Substitutions in a nanobody directed at HemY

The target is the heme biosynthesis protein HemY from Tissierellia bacterium, possibly a single domain of it.

Target sequence: MLINTTKETVDEIKKVIEEYPEEGSCVRIFLAGMGCSGPAFGLALDERGEKDLYYESEGQGFVMESSFYEEYGDFNIEYADGGYIVRPVNAPAAFNGCASCAGGCN

Starting nanobody, numbered sequentially along the chain: QVQLQESGGGLVQAGGSLRLSCAASGSNIGRYSIGWYRQAPGKEREFVAGITRIGNTTYADSVKGRFTISRDNDTVYLQMNSLKPEDTAVYYCAAIRVRLDSPGERRPYWGQGTQVTVSS

Predicted starting complex, target first:
């Protein structure tokens, strides 16, 4: 697992960690939404669990579930213009997220 | 998108026990830390106990050794033993997640509260 990021991005992340120290010191990359237009990814403070892959980039720990990594691969994370851009390095093949949400998202 | 419902409150004599339940539902609820807070009349809401996504627990000093928080899937329990009159309060369940990409979503979701009254 590789996470491409910048020192500027990590500096912004550490400000949030200092504000919420009890919410974890790792950044979790996760699926924030799944619609017919494709996956959307998010970032949250978290702790490393048993099913997580871990990678340290620019002095900041990143985690994601191993099954999530198998589907989406490595990530680029950049803080720019007051927001985070979270994108897989390689685009996913075909989108099929609505099928997995048949009857509603759980 | 998170809904919380507390139950298990009531009247109990000092030294007694109660078990509170917090039923949580919603999108990605498994990614939230869940905690119990309480508010006595005329006082600010204060932290009681919390449990993270992976089961790590934290307690306020005033309840350590008497209260136990636990999590079973989407339900969080607060076992309250050796209750004292000063534990009298409305107890609230709260769910929190700190998203970096959505700063406006860092506020806790709150339940409606359940009354706990400890008589002397």
């Amino acid at each position: 697992m590789l996470i491409n990021t910048t020192k500027e991005t990590v500096d912004e992340i550490k400000k949030v960690i200092e504000e919420y120290p009890e919410e974890g010191s790792c950044v979790r990359i996760f699926l924030a939404g799944m619609g017919c237009s494709g996956p959307a990814f998010g970032l949250a403070l978290d702790e490393r669990g048993e099913k997580d892959l871990y990678y340290e980039s620019e002095g900041q720990g990143f985690v994601m579930e191993s099954s999530f990594y198998e589907e989406y691969g490595d990530f680029n994370i950049e803080y720019a213009d007051g927001g985070y851009i979270v994108r897989p390095v390689n685009a996913p093949a075909a989108f099929n997220g609505c099928a997995s949400c048949a009857g509603g998202c759980n | 998108q998170v809904q919380l419902q507390e139950s298990g409150g009531g009247l109990v004599q000092a030294g007694g026990s109660l078990r509170l339940s917090c039923a949580a539902s919603g999108s990605n609820i498994g990614r939230y830390s869940i905690g119990w807070y309480r508010q006595a009349p005329g006082k600010e809401r204060e932290f009681v106990a919390g449990i993270t996504r992976i089961g790590n627990t934290t307690y306020a000093d005033s309840v350590k050794g008497r209260f136990t928080i636990s999590r079973d899937n989407d339900t969080v329990y607060l076992q309250m033993n050796s209750l004292k009159p000063e534990d009298t309060a409305v107890y609230y369940c709260a769910a929190i997640r700190v998203r970096l990409d959505s700063p406006g979503e860092r506020r806790p979701y709150w339940g409606q509260g359940t009354q706990v009254t400890v008589s002397s």

None of these binders was made or tested, so every structure and binding effect described is a prediction.

The first variant, S33L+L100I, comes out behind the starting design in the prediction. In the starting binder, S33 of CDR1 hydrogen bonds to target E23, while L100 of CDR3 lies among target I13, V16, V27, L43, L45 and Y84. Leucine cannot make serine's side-chain hydrogen bond, which may be the cost, but the variant has no reliable modelled pose to confirm this.

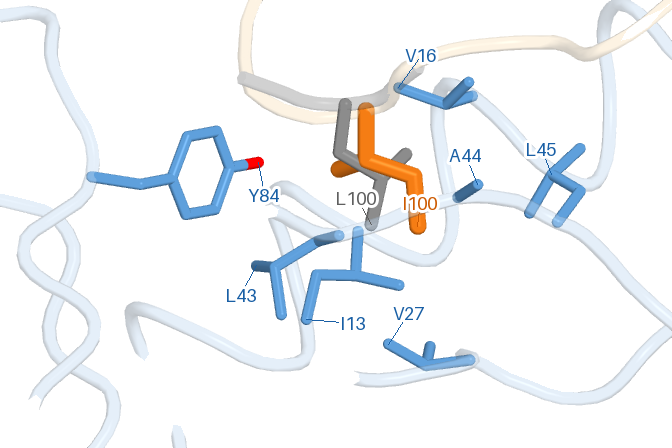
L100I beside target I13, V27, L43 and L45, with the old side chain gray, the new one orange and target residues blue. These views use one predicted model apiece and draw its polar contacts as dashes; the text goes by what most predictions agree on, which may be fewer bonds.

N28I+L100W is expected to reduce affinity greatly. Binder N28, in CDR1, has no lasting contact with the target, whereas L100 is closely surrounded by hydrophobic residues. Tryptophan may be too large for that pocket, although this is an inference from a paired change whose binding geometry is uncertain.

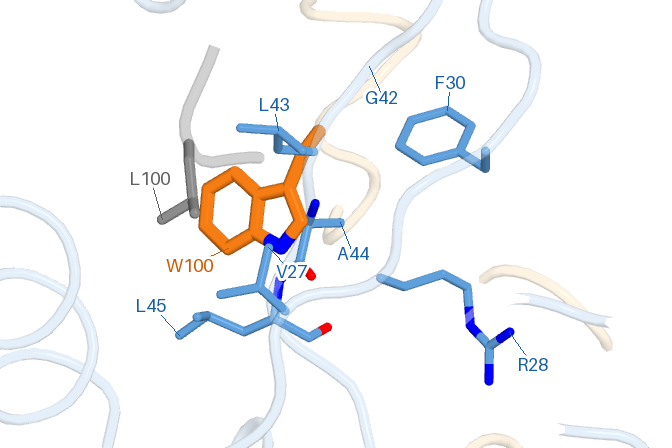
L100W laid onto the earlier design's pose, near target V27, F30, L43 and L45.

T52S+D101S comes out behind in the prediction. Binder T52, in CDR2, touches and hydrogen bonds to target E47; D101, in CDR3, rests on target G42 and hydrogen bonds to the backbone of L43. Serine can still form hydrogen bonds but offers less surface at both sites. No dependable pose shows whether that matters.

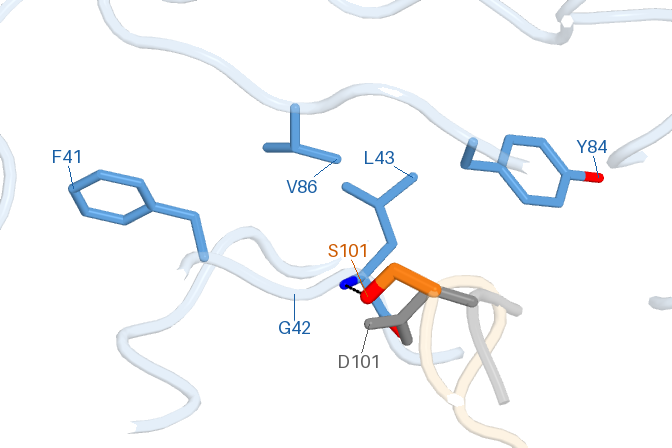
D101S near target G42, L43 and Y84.

Affinity is also expected to fall with I54P+R99V. Binder I54 lies against target E47, and binder R99 against the ring of target F30. Proline restricts the CDR2 backbone, and valine has much less reach than arginine. Either could be responsible, since the variant cannot be placed with confidence.

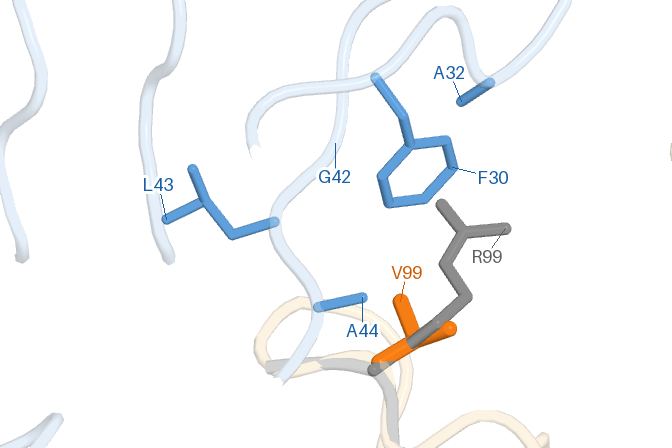
R99V near target F30, A32 and A44.

With R53K+R99E, the prediction again puts the variant behind. Binder R53 forms a salt bridge with target D46 and a hydrogen bond to the E47 backbone, although it lies near the similarly charged target R28. Lysine preserves that positive charge, while glutamate reverses the charge of the binder residue resting on target F30. The reversal is the more drastic change, but the pose is unresolved and neither substitution is isolated.

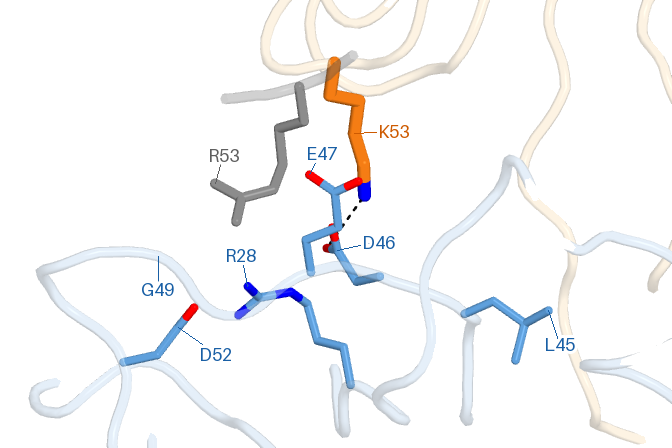
R53K near target R28, D46 and E47.

R31F+I34V, both in CDR1, is expected to enhance affinity. Binder R31 formed a salt bridge with target E65 but also pressed against target R28. F31 instead lies on target F30, and binder R97 trades its own contact with F30 for a salt bridge to target D46. Relief of repulsion is a plausible explanation, though V34, which like I34 makes no steady target contact, could contribute indirectly. Both substitutions are carried forward.

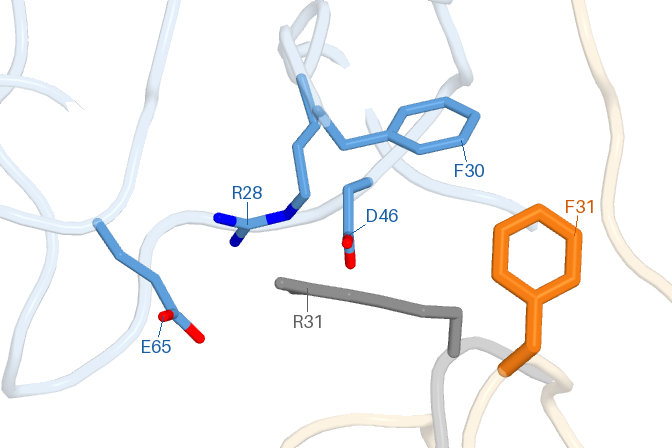
R31F with target R28, F30, D46 and E65.

G104A leaves predicted affinity about level with the best design so far. Neither residue at this CDR3 position engages the target consistently, so the added methyl group seems to have little to act on. Glycine stays.

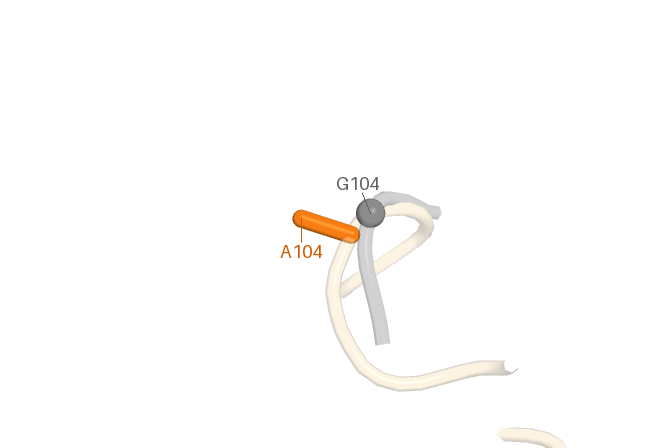
G104A, with no target residue close enough to be drawn.

The single substitution L100M comes out behind in the prediction. Methionine keeps the backbone hydrogen bond to target L43 and most of the pocket contacts, but loses target V27. A flexible, unbranched chain apparently fills this site less well than leucine, so being hydrophobic is not sufficient.

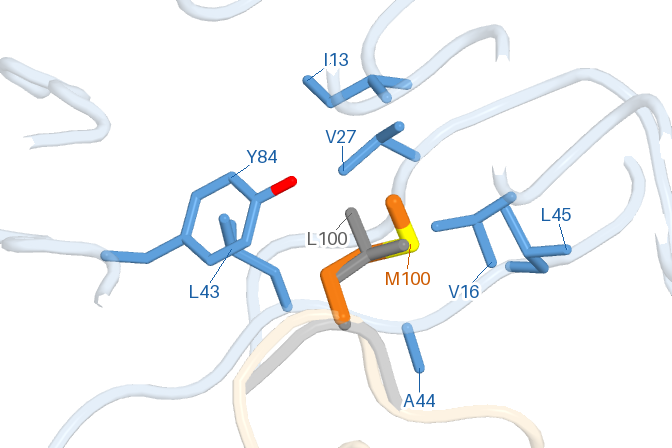
L100M among target I13, V16, V27, L43, L45 and Y84.

A large reduction in affinity is expected from N56T+D101G. Binder N56, in CDR2, hydrogen bonds to target E47, and D101 rests on target G42. Threonine has a shorter reach, while glycine removes a side chain and may loosen CDR3 right beside the pocket residue. With no trustworthy pose, these remain possibilities.

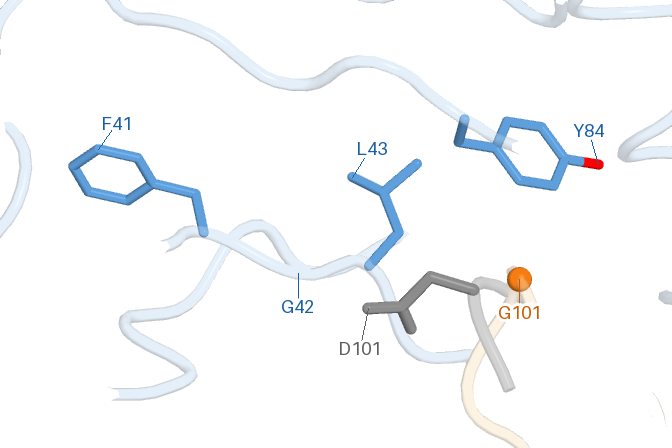
D101G near target F41, G42, L43 and Y84.

R97F+V98A, at neighbouring CDR3 positions, falls far behind in the prediction. Binder R97 touches target A44 and pairs with D46, though it sits near target R28. Binder V98 fits against target Y20, E23 and L45, and its backbone hydrogen bonds to that of L45. Phenylalanine cannot form a salt bridge, and alanine would leave much of valine's space empty. The modelled complex is too uncertain to separate these effects.

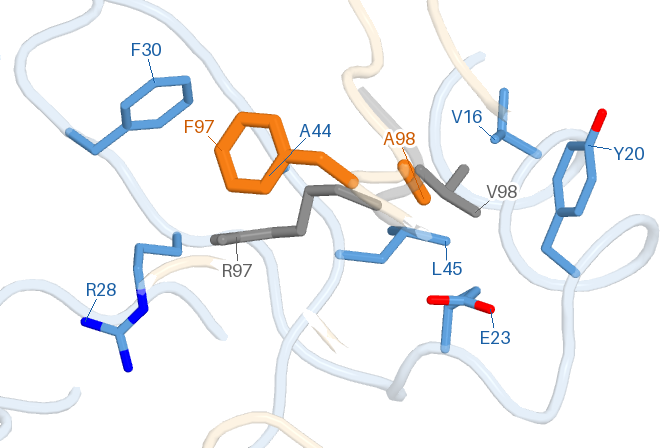
R97F+V98A near target Y20, E23, F30, A44 and L45.

V98H+D101E is likewise expected to reduce affinity sharply, and no clear binding geometry emerges. Histidine brings a polar ring to valine's site against target Y20 and L45, and glutamate lengthens the binder side chain beside target G42. Valine has now been replaced by both a smaller and a larger residue, suggesting a need for a close fit, although each change had a partner.

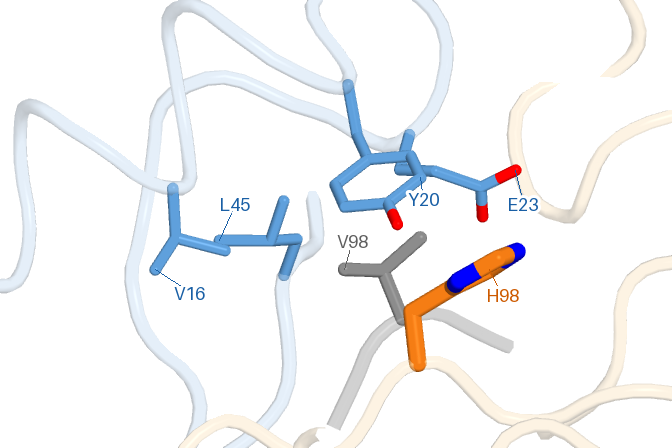
V98H near target V16, Y20, E23 and L45.

G30R+S102V comes out ahead in the prediction. Neither binder position, one in CDR1 and one in CDR3, holds a steady target contact before or after the change. Elsewhere, binder R53 settles against target D46, R97 gives up its salt bridge to D46 and returns to target F30, and binder F31 leaves F30. These shifts do not clearly explain the gain. The pair joins the best design so far.

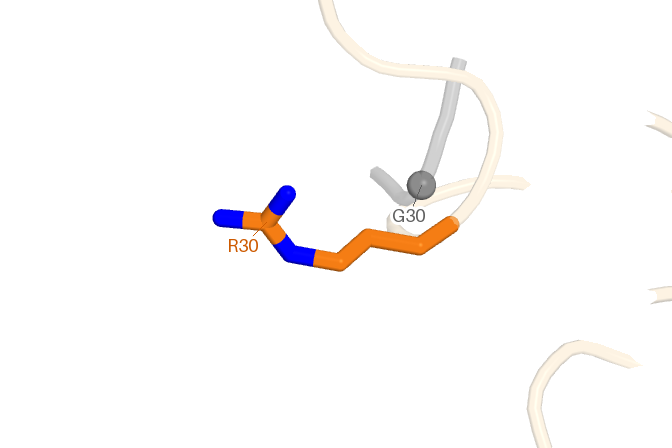
G30R, with no target residue near enough to be shown.

For R53H+R97W, expected affinity is essentially unchanged. Binder H53 replaces the salt bridge to target D46 with a hydrogen bond and avoids the like-charge approach to target R28. W97 covers target F30 and A44 as arginine did, and binder F31 gains contact with target R28. Arginine thus seems dispensable at both positions, though opposing effects could be cancelling. The pair is not kept.

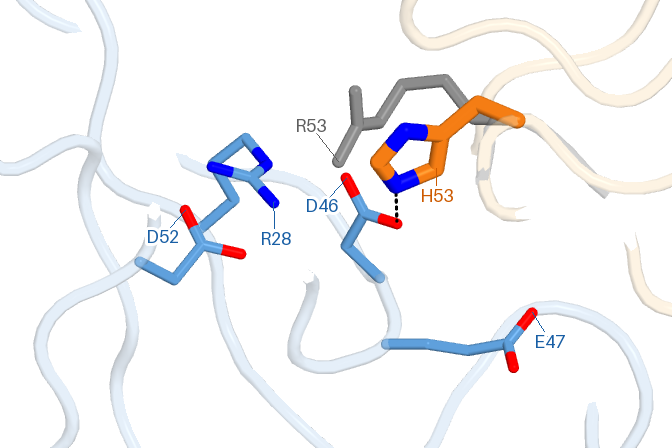
R53H near target R28, D46, E47 and D52.

T52F+L100I is expected to enhance affinity. Binder F52 rests on target E22, whereas threonine contacted E47, and binder N56 also loses its hydrogen bond to E47. Binder R53 moves clear of target R28, touches E23 and forms a backbone hydrogen bond with E22, keeping its salt bridge to D46 with less close packing. Binder I100 retains leucine's contacts and adds target A44. The gain may come from the repositioned CDR2, the pocket fit or both, and both substitutions are retained. Isoleucine is evidently compatible with the pocket, which casts suspicion on S33L in the first variant.

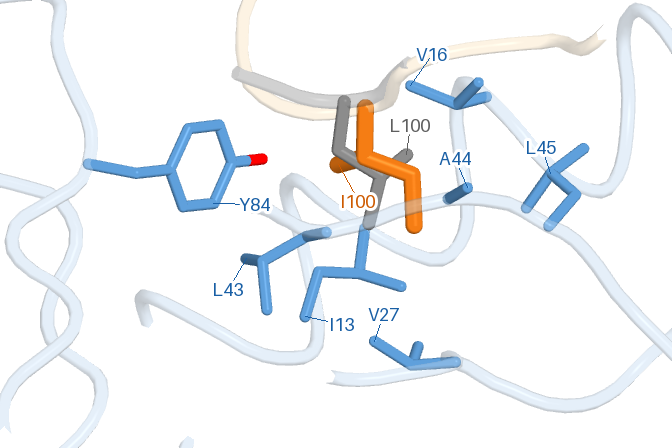
L100I among target I13, V16, V27, L43, A44, L45 and Y84.

On its own, R53K comes out ahead in the prediction. Lysine keeps the backbone hydrogen bond to target E22, the contact with E23 and the salt bridge to D46, and now also lies closely against D46. Its slimmer tip may fit better between these acidic residues. The earlier loss with R53K+R99E may therefore reflect R99E, although CDR2 has shifted since then. K53 enters the best design so far.

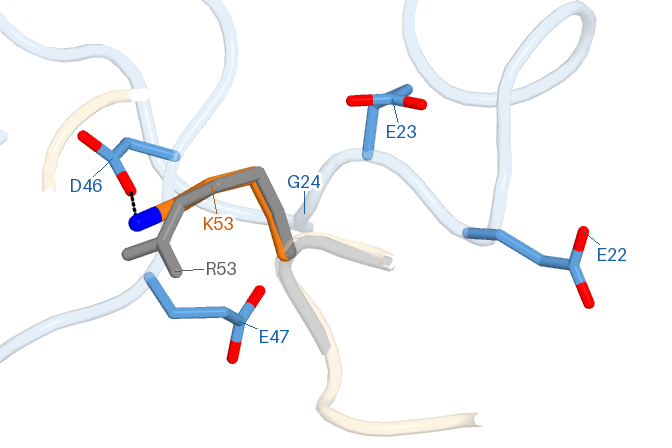
R53K near target E22, E23, D46 and E47.

N28V+D101S is expected to reduce affinity. Binder position 28 still has no steady partner. S101 preserves the hydrogen bond to the target L43 backbone and the contacts with L43 and Y84, but loses G42. Binder R30 also moves from the vicinity of target R28 to that of K51, another positive residue. The lost G42 contact may matter, though N28V cannot be excluded as the cause.

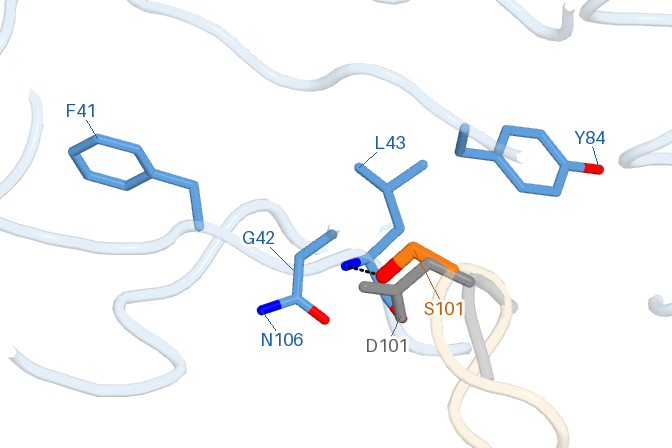
D101S beside target F41, G42, L43 and Y84.

The best design overall combines G30R+R31F+I34V+T52F+R53K+L100I+S102V. It comes out far ahead of the starting nanobody in the prediction, with a confidently modelled interface.

Final sequence: QVQLQESGGGLVQAGGSLRLSCAASGSNIRFYSVGWYRQAPGKEREFVAGIFKIGNTTYADSVKGRFTISRDNDTVYLQMNSLKPEDTAVYYCAAIRVRIDVPGERRPYWGQGTQVTVSS

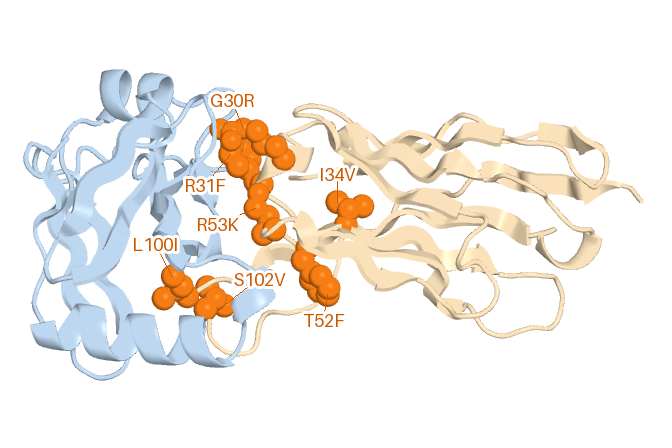
The whole final complex, with the target pale blue, the binder pale orange and side chains that differ from the start as orange spheres.

The predictions favor a binder whose CDR3 runs along target L43 to L45, held by backbone hydrogen bonds from positions 98 and 100. Position 100 suits isoleucine or leucine in the pocket of target I13, V16, V27, L43, L45 and Y84. Around it, the favored binder residues are a compact valine at 98, aspartate at 101 against target G42, and large side chains over target F30: arginine at 99, and arginine or possibly tryptophan at 97. Binder R106 adds contact with target Y20.

Toward the acidic patch of target E22, E23 and D46, the predictions favor a hydrogen-bonding serine at binder position 33, an aromatic ring at 52 and lysine at 53, with I54 against target E22 and E47. Beside target R28, they favor neutral phenylalanine at binder position 31, while binder R30, though also near R28, ultimately forms salt bridges with target D52 and E65.

The clearest thing to avoid is methionine at binder position 100. Tryptophan there, leucine at 33, proline at 54 and the replacements tried at 98, 99 and 101 also accompany predicted losses, but only in pairs, so their individual costs remain uncertain.